The target is a DUF3768 domain-containing protein from Roseobacteraceae, and the binder is a nanobody.

Target sequence: MLHLQGIGRLARRLGHLEQDDRQMGPPGDLRQLPLRSLRGDTTLAWEIDKPFRTKRIRRLNDAFRHGEVMHGTVVITEGIQSLGDDCIAAILAKIAEFDDFSEANDPHGEHDFGAFSHAGAKIFWKIDYFDRDLKYHSPDAANPDVTQRVLSVMLASEY

Starting nanobody, numbered sequentially along the chain: QVQLQESGGGLVQAGGSLRLSCAASERLSSLFFMGWFRQAPGREREFLAQIIIVTGKTYYAESVKDRTTISRDNAKNTVYLEMNNLNADDTGIYFCAAYSLRRGRIGQLQPYWGQGTQVTVSS

Predicted complex (target, then binder):
Amino acid sequence: MLHLQGIGRLARRLGHLEQDDRQMGPPGDLRQLPLRSLRGDTTLAWEIDKPFRTKRIRRLNDAFRHGEVMHGTVVITEGIQSLGDDCIAAILAKIAEFDDFSEANDPHGEHDFGAFSHAGAKIFWKIDYFDRDLKYHSPDAANPDVTQRVLSVMLASEY
Amino acid sequence: QVQLQESGGGLVQAGGSLRLSCAASERLSSLFFMGWFRQAPGREREFLAQIIIVTGKTYYAESVKDRTTISRDNAKNTVYLEMNNLNADDTGIYFCAAYSLRRGRIGQLQPYWGQGTQVTVSS
């Protein structure tokens, strides 16, 4: 019962995640300061910490994609399921090995989204950062102790 | 319900090897992935290796990939873990996991776990 409730929440977010990224334009980056800045840390501390935070998030996303954290965190749409088990397995392997990141498709450097073609279908995948209860956005995507990553796989037509 | 039974644990000398087996109660072809995890006391469960049943493709945790092999025997409904050059940090309970695809409006990989087998590395 709780498992199905969590799946329902994840399904509703599939259609709107790119909109959230667009709402976070360049001025929004300053609003994402880590909690240490709320304790009176200087602006210099923020500027130094941000590159390390992004690199840490990217490393966590790559590790997750490469199969290091699999427990209940991979979801696939009806379109992906309809392709059959061999295709699903091949698509997951391609996601694990995906490295076609550029400034155009990965402007924040987190390796949290990608697209590729498989057997004539366009595949999108993305990683979302939830709290450990899968209720809200993670309070700190750079901290695996408070974060549950969810990999979503879909056809481009389902986006 | 898939049932998994690990075997092959026990006491191992440092520098030695472990070879674990995981027998599934169903044909492996009904499963999507199988894998191995371990847990040291007071730590979270750690991924080691997995195999995609349909394709046979394997994936390994970076920390152990140079000394670890996962394999399968479909006729015996069994998946194996071999790990060489053991040290004290390899001590823990080793768990087999199997994953099926729960189909529906949103499909999800669903895990099944064995009871675990203790591996202890002595120096």

All structures here are computed, and so are the outcomes: each gain or loss in binding reflects how a structure prediction model scored that variant's interface, not a measurement.

The first variant carried one edit in CDR3, L109Y. In the starting design, the baseline here, L109 paired backbone to backbone with the target's V74 and rested its side chain against the same residue. The edit brought a large predicted loss, and the baseline stayed as it was. The model could not place Y109 with any confidence, so its new contacts can't be read. Tyrosine is bulkier than leucine and carries a polar hydroxyl, which may suit this nonpolar spot poorly.

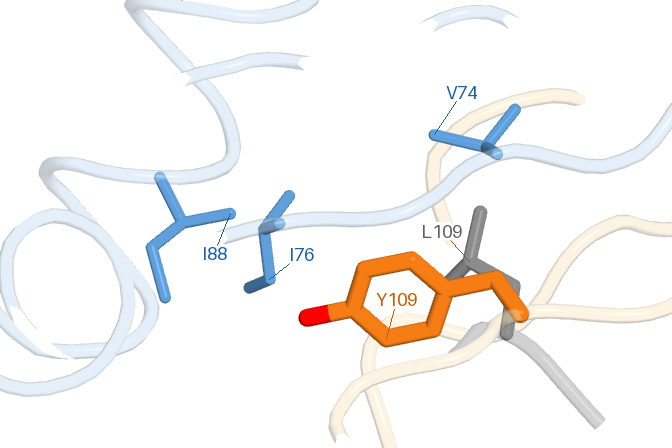
Close-up of L109Y, with the old side chain in gray, the new one in orange and the target's V74, I76 and I88 in blue. Only one of the repeated predictions is pictured each time, with dashes for its possible hydrogen bonds; the text counts only contacts that most of the models share.

R103E changed another CDR3 residue. R103 formed a salt bridge with the target's D85, joining a positive side chain to a negative one. The variant was less likely to bind, by the model, and was not kept. E103 had no lasting contact with the target, and the neighboring G104 lost its backbone H-bond to the target's Q81. Two contacts appeared in CDR2, from the Q50 side chain to the backbone of the target's H66 and from T55 to the target's E97, but they did not make up the difference. The likely reason is charge: the edit put an acid where the target already has one.

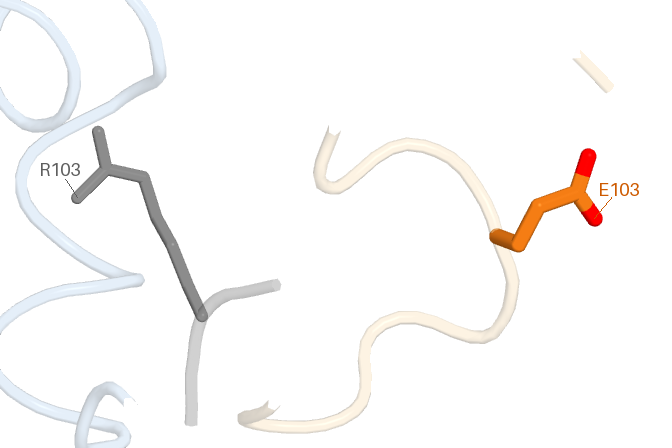
Close-up of R103E, with the old binder laid onto the new pose and no target residue close enough to be drawn.

R103D tried the other acidic residue at the same position, again in place of the arginine that bridged to the target's D85. It was predicted to bind much more weakly, and the baseline was unchanged. D103 had no reliable position in the model. Repulsion between two negative charges is again a plausible cause, though the contacts don't show why aspartate fared worse than glutamate.

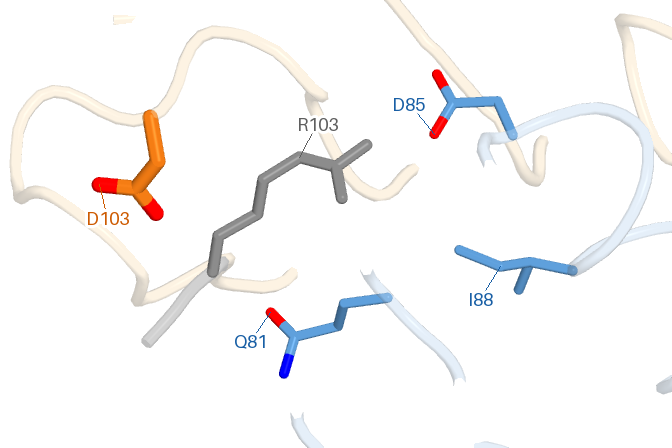
Close-up of R103D, with the variant laid onto the earlier design's pose and the target's Q81, D85 and I88 drawn.

The next variant paired R103T with G107I, both in CDR3. R103 held the salt bridge to the target's D85, while G107 paired backbone to backbone with the target's I76. Together the edits were predicted to weaken binding greatly, and neither was carried forward. Neither new side chain was placed with confidence. Threonine cannot replace arginine's charge, and isoleucine adds bulk where glycine had no side chain; either could have hurt, and this variant can't separate them.

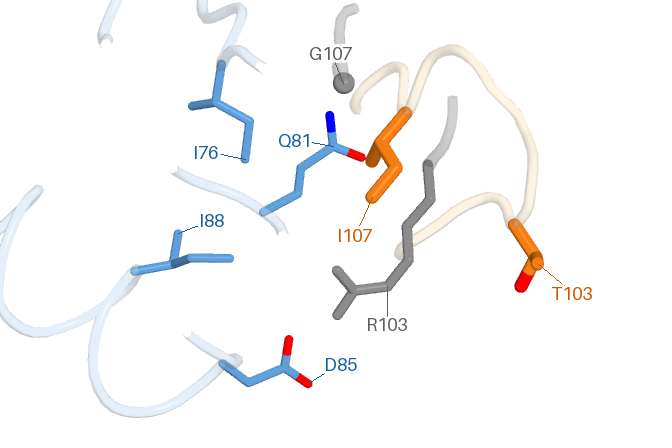
Close-up of G107I and R103T, with the variant laid onto the earlier design's pose and the target's I76, Q81, D85 and I88 drawn.

V54A and G107E were then made together. V54, in CDR2, lay against the target's D86, and G107 still had its backbone pairing with the target's I76. The result was another large predicted loss, so both edits were dropped. The model was unsure where either new residue sat. Glutamate brought both size and charge to position 107, while alanine shortened the side chain at 54. The loss may owe something to each, and its source stays open.

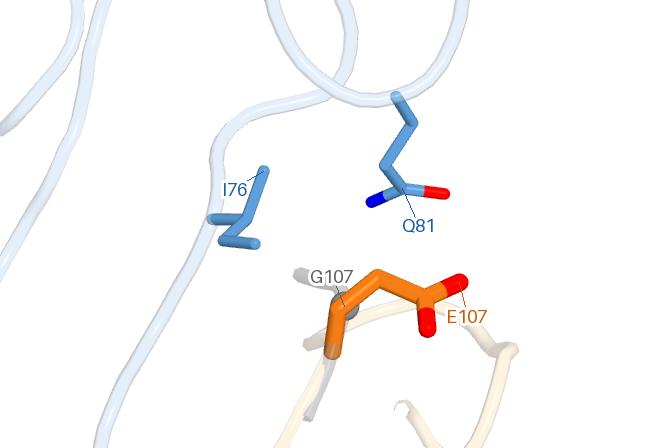
Close-up of G107E, with the target's I76 and Q81 drawn.

G107A and Q108V changed two adjacent CDR3 residues. G107 contributed its backbone pairing with the target's I76, and the side chain of Q108 lay against the target's V75. This pair gave a plain predicted gain, and the variant became the new baseline, with A107 and V108 carried forward. A107 kept the pairing with I76 and added a contact with the target's Q81, while V108 turned to the target's I7. Elsewhere, the Q50 side chain gained an H-bond to the backbone of H66, and the backbone of R105 gained one to Q81. A small methyl group at 107 and a nonpolar side chain at 108 seem to suit this surface, but the two edits were not tested apart.

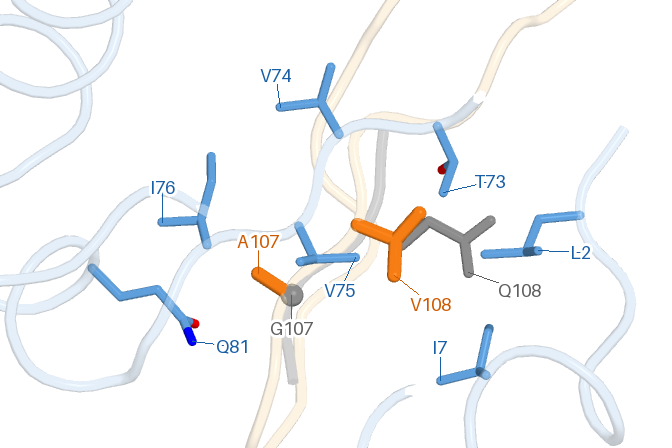
Close-up of Q108V and G107A, with the target's L2, I7, T73, V74, V75, I76 and Q81 drawn.

On this baseline, Y59R in CDR2 was combined with R103M in CDR3. Y59 lay against the target's H66, and R103 held its salt bridge to D85. The model predicted essentially no change in binding, so the baseline kept Y59 and R103. R59 touched H66 and E68 and formed a salt bridge with the target's E68, whereas M103 had only a slight contact with Q81. One charge pair was lost and another gained, which may be why the outcome was level. Several contacts around the target's M70 also rearranged, with R45 leaving it and A97 and Y99 moving onto it.

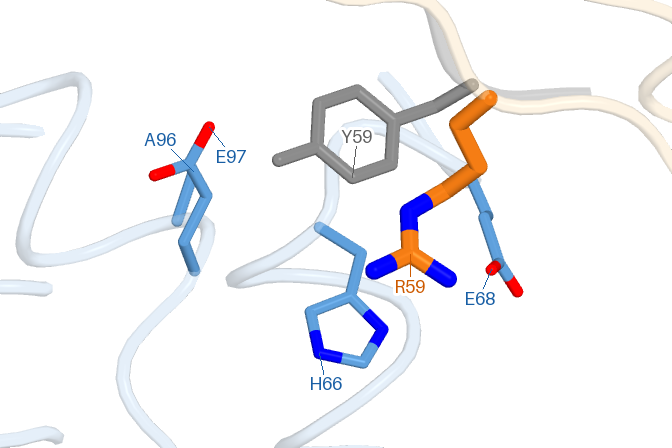
Close-up of Y59R, with the target's H66, E68, A96 and E97 drawn.

P111I replaced a proline near the end of CDR3 that had no lasting contact with the target. The edited design was predicted to bind more tightly, and it became the baseline, now with I111 alongside A107 and V108. I111 had no steady target contact either. The changes lay elsewhere: I52 and T55 both engaged the target's E97, the latter through an H-bond, and the Y99 side chain formed an H-bond to the backbone of G67. V54 lost its contact with A89. These shifts accompany the gain, but the contacts don't explain how position 111 produced it.

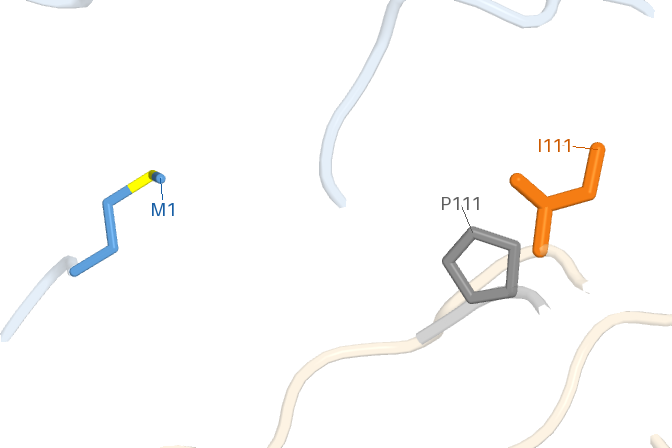
Close-up of P111I, with the target's M1 drawn.

I52V and Y59R were both CDR2 edits. I52 lay against the target's A93 and E97, while Y59 touched H66 and its side chain formed an H-bond to the backbone of A96. The pair was predicted to weaken binding by a wide margin, and the baseline stood. The whole pose shifted, leaving V52 with a slight contact to A89 and R59 with a slight one to A93. Valine is shorter than isoleucine and may fill this part of the helical surface less well. The contribution of Y59R is uncertain, since it came with no net change when paired with R103M.

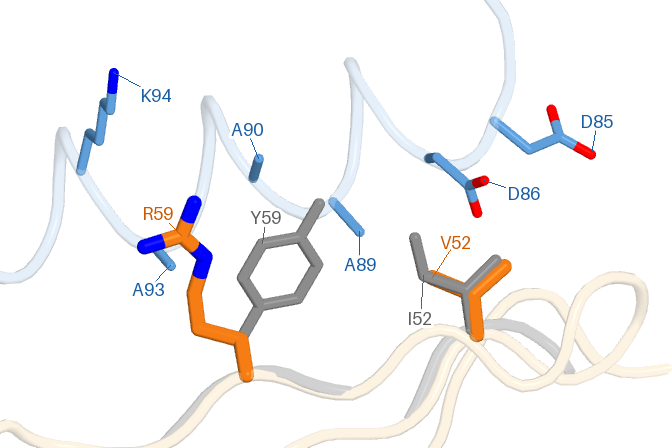
Close-up of Y59R and I52V, with the old binder laid onto the new pose and the target's D85, D86, A89, A90, A93 and K94 drawn.

A107L and V108Q returned to the adjacent pair in CDR3. A107 had its backbone pairing with the target's I76 and a side-chain contact with Q81; V108 lightly touched T73, V74 and V75. This variant was far less likely to bind, by the model, and was set aside. L107 still lay against I76 and Q81, but the backbone pairing was gone, as were the backbone H-bonds from G104 and R105 to Q81. Q108 had only a slight contact with V74. Leucine's extra bulk may have pushed the loop away from the strand, although V108Q changed at the same time.

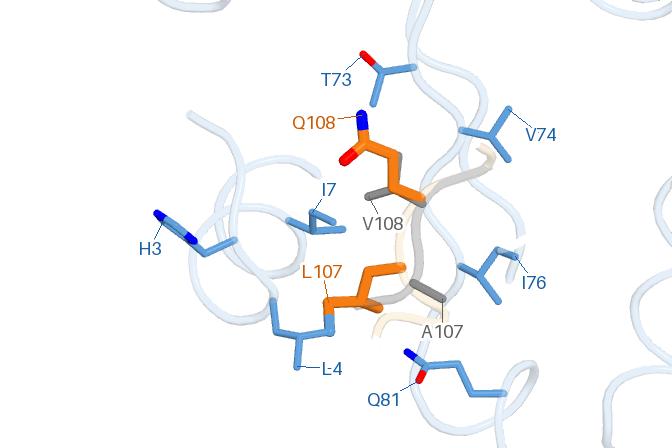
Close-up of A107L and V108Q, with the target's H3, L4, I7, T73, V74, I76 and Q81 drawn.

Y99A trimmed a CDR3 side chain that formed an H-bond to the backbone of the target's G67. It led to a large predicted loss, and Y99 stayed in the baseline. A99 had no lasting contact with the target. R45 also lost its contact with M70, and I52 and T55 both lost theirs with E97. Alanine is probably too short, and has no polar group, to stand in for tyrosine here.

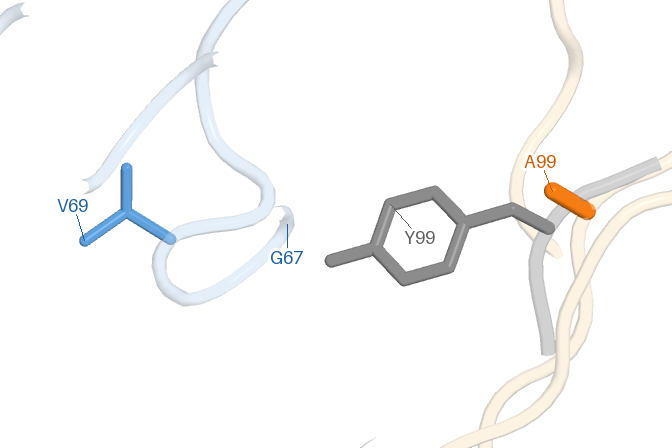
Close-up of Y99A, with the target's G67 and V69 drawn.

Y59T and L109N came next as a pair. Y59 touched the target's H66 and reached the backbone of A96 through an H-bond, while L109 paired with the backbone of V74 and packed its side chain against V74 and L92. The model predicted much weaker binding, and neither edit was retained. T59 had only a slight contact with H66. N109 kept the backbone pairing and even added a side-chain H-bond to the backbone of V74, but it lost L92. Trading a nonpolar side chain for a polar one beside that leucine may have been costly, as may the smaller residue at 59; the two effects can't be divided.

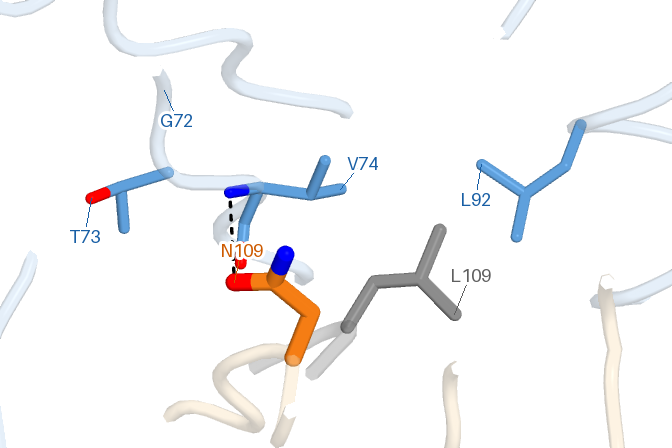
Close-up of L109N, with the target's G72, T73, V74 and L92 drawn.

K57R was a single edit in CDR2, where K57 lay along the target's E97. Predicted binding was about the same, and the baseline kept its lysine. R57 rested against E97 just as K57 had. Both side chains are long and positively charged, so a level result fits the chemistry.

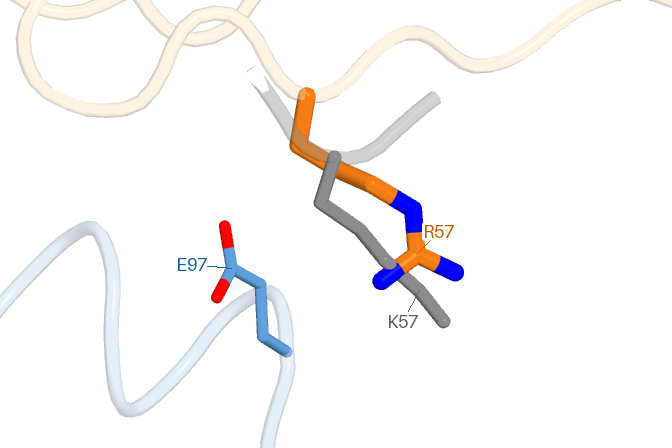
Close-up of K57R, with the target's E97 drawn.

I106A and A107F altered neighboring CDR3 residues. I106 lay against the target's V75, and A107 combined backbone pairing to I76 with a contact to Q81. The variant was predicted to bind far more weakly, so the baseline did not move. A106 had only slight contacts with I76 and Q81. F107 kept the backbone pairing but lost Q81, and the R103 salt bridge to D85 disappeared along with the backbone H-bonds from G104 and R105. A side chain too small at 106 and one too large at 107 could each have disturbed the loop; the variant does not say which mattered more.

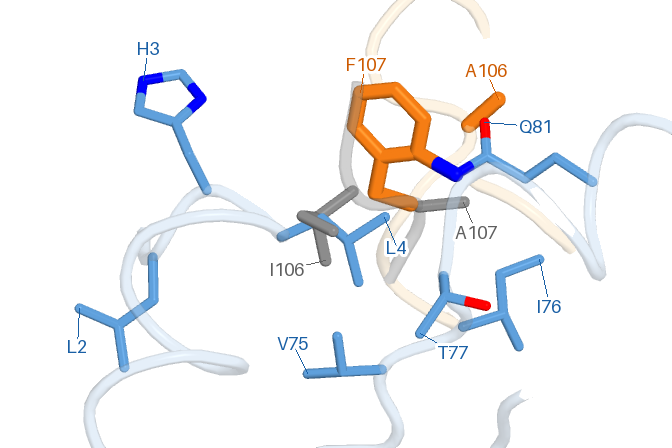
Close-up of A107F and I106A, with the target's L2, H3, L4, V75, I76, T77 and Q81 drawn.

V54L, K57R, Y99Q and I106V were combined in one variant. Beforehand, V54 lightly touched the target's A89 and A93, K57 lay along E97, Y99 formed its side-chain H-bond to the backbone of G67, and I106 rested on V75. The set was predicted to strengthen binding, a plain gain, and all four edits entered the baseline. L54 settled against A89 and A90, R57 stayed on E97, V106 stayed on V75, and Q99 kept a slight contact with V69, which I111 now also touched. The longer leucine may cover the alanines better, but no single edit can be credited. K57R alone had made no difference.

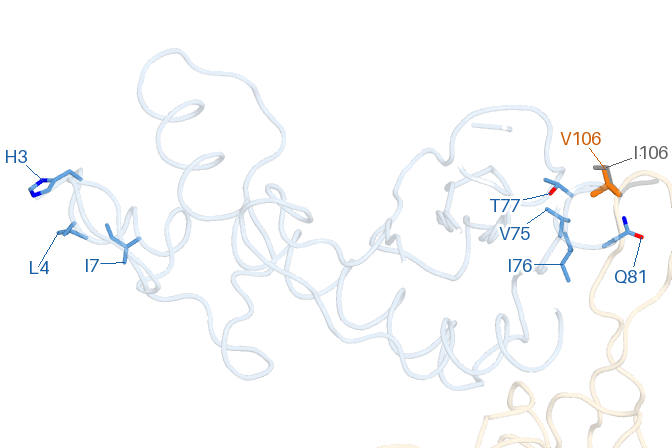
Close-up of I106V, with the target's H3, L4, I7, V75, I76, T77 and Q81 drawn.

That variant was the best of the series, with a large predicted gain over the starting design. It combined V54L, K57R, Y99Q, I106V, G107A, Q108V and P111I.

Final nanobody: QVQLQESGGGLVQAGGSLRLSCAASERLSSLFFMGWFRQAPGREREFLAQIIILTGRTYYAESVKDRTTISRDNAKNTVYLEMNNLNADDTGIYFCAAQSLRRGRVAVLQIYWGQGTQVTVSS

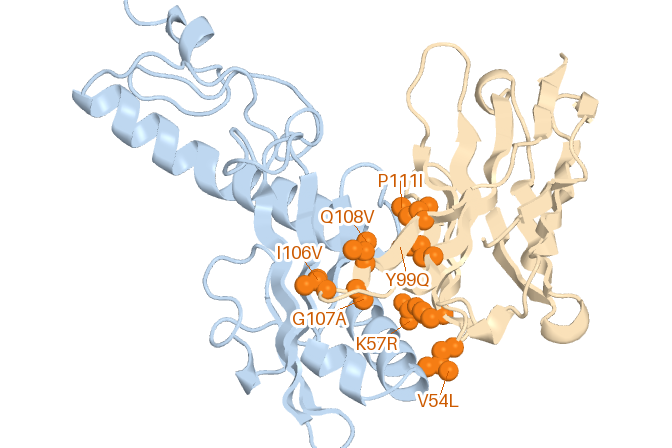
The whole final complex, with the target in pale blue, the binder in pale orange and the side chains that differ from the start as orange spheres.

The predictions favor a binder whose CDR3 runs along the target's V74 to I76 strand while CDR2 covers the nearby helix. At 109 they favor leucine, which meets V74 and L92: tyrosine alone lost heavily, and asparagine did so alongside Y59T. At 107 they favor alanine. Isoleucine, glutamate, leucine and phenylalanine all accompanied large losses, always with a second edit, so avoiding bulk there is a well-supported but not isolated lesson. Position 106 seems to want a branched nonpolar residue, isoleucine or valine, against V75. Valine at 108 did well beside A107, though its own share is unknown.

At 103, arginine suits the target's D85, and acids are best avoided. The salt bridge may not be essential, since methionine held level when Y59R came with it. At 99, tyrosine or glutamine looks workable and alanine does not. In CDR2, lysine and arginine at 57 look interchangeable beside E97, and leucine at 54 is a reasonable choice over A89 and A90. Keeping I52 and Y59 is the cautious option, as their replacements were tested only in combination. Isoleucine at 111 is favored over proline for reasons the contacts leave unclear. F33 and F47 also meet the target, at L92 and A96 and at G67 and E68, but neither was varied, so their importance remains untested.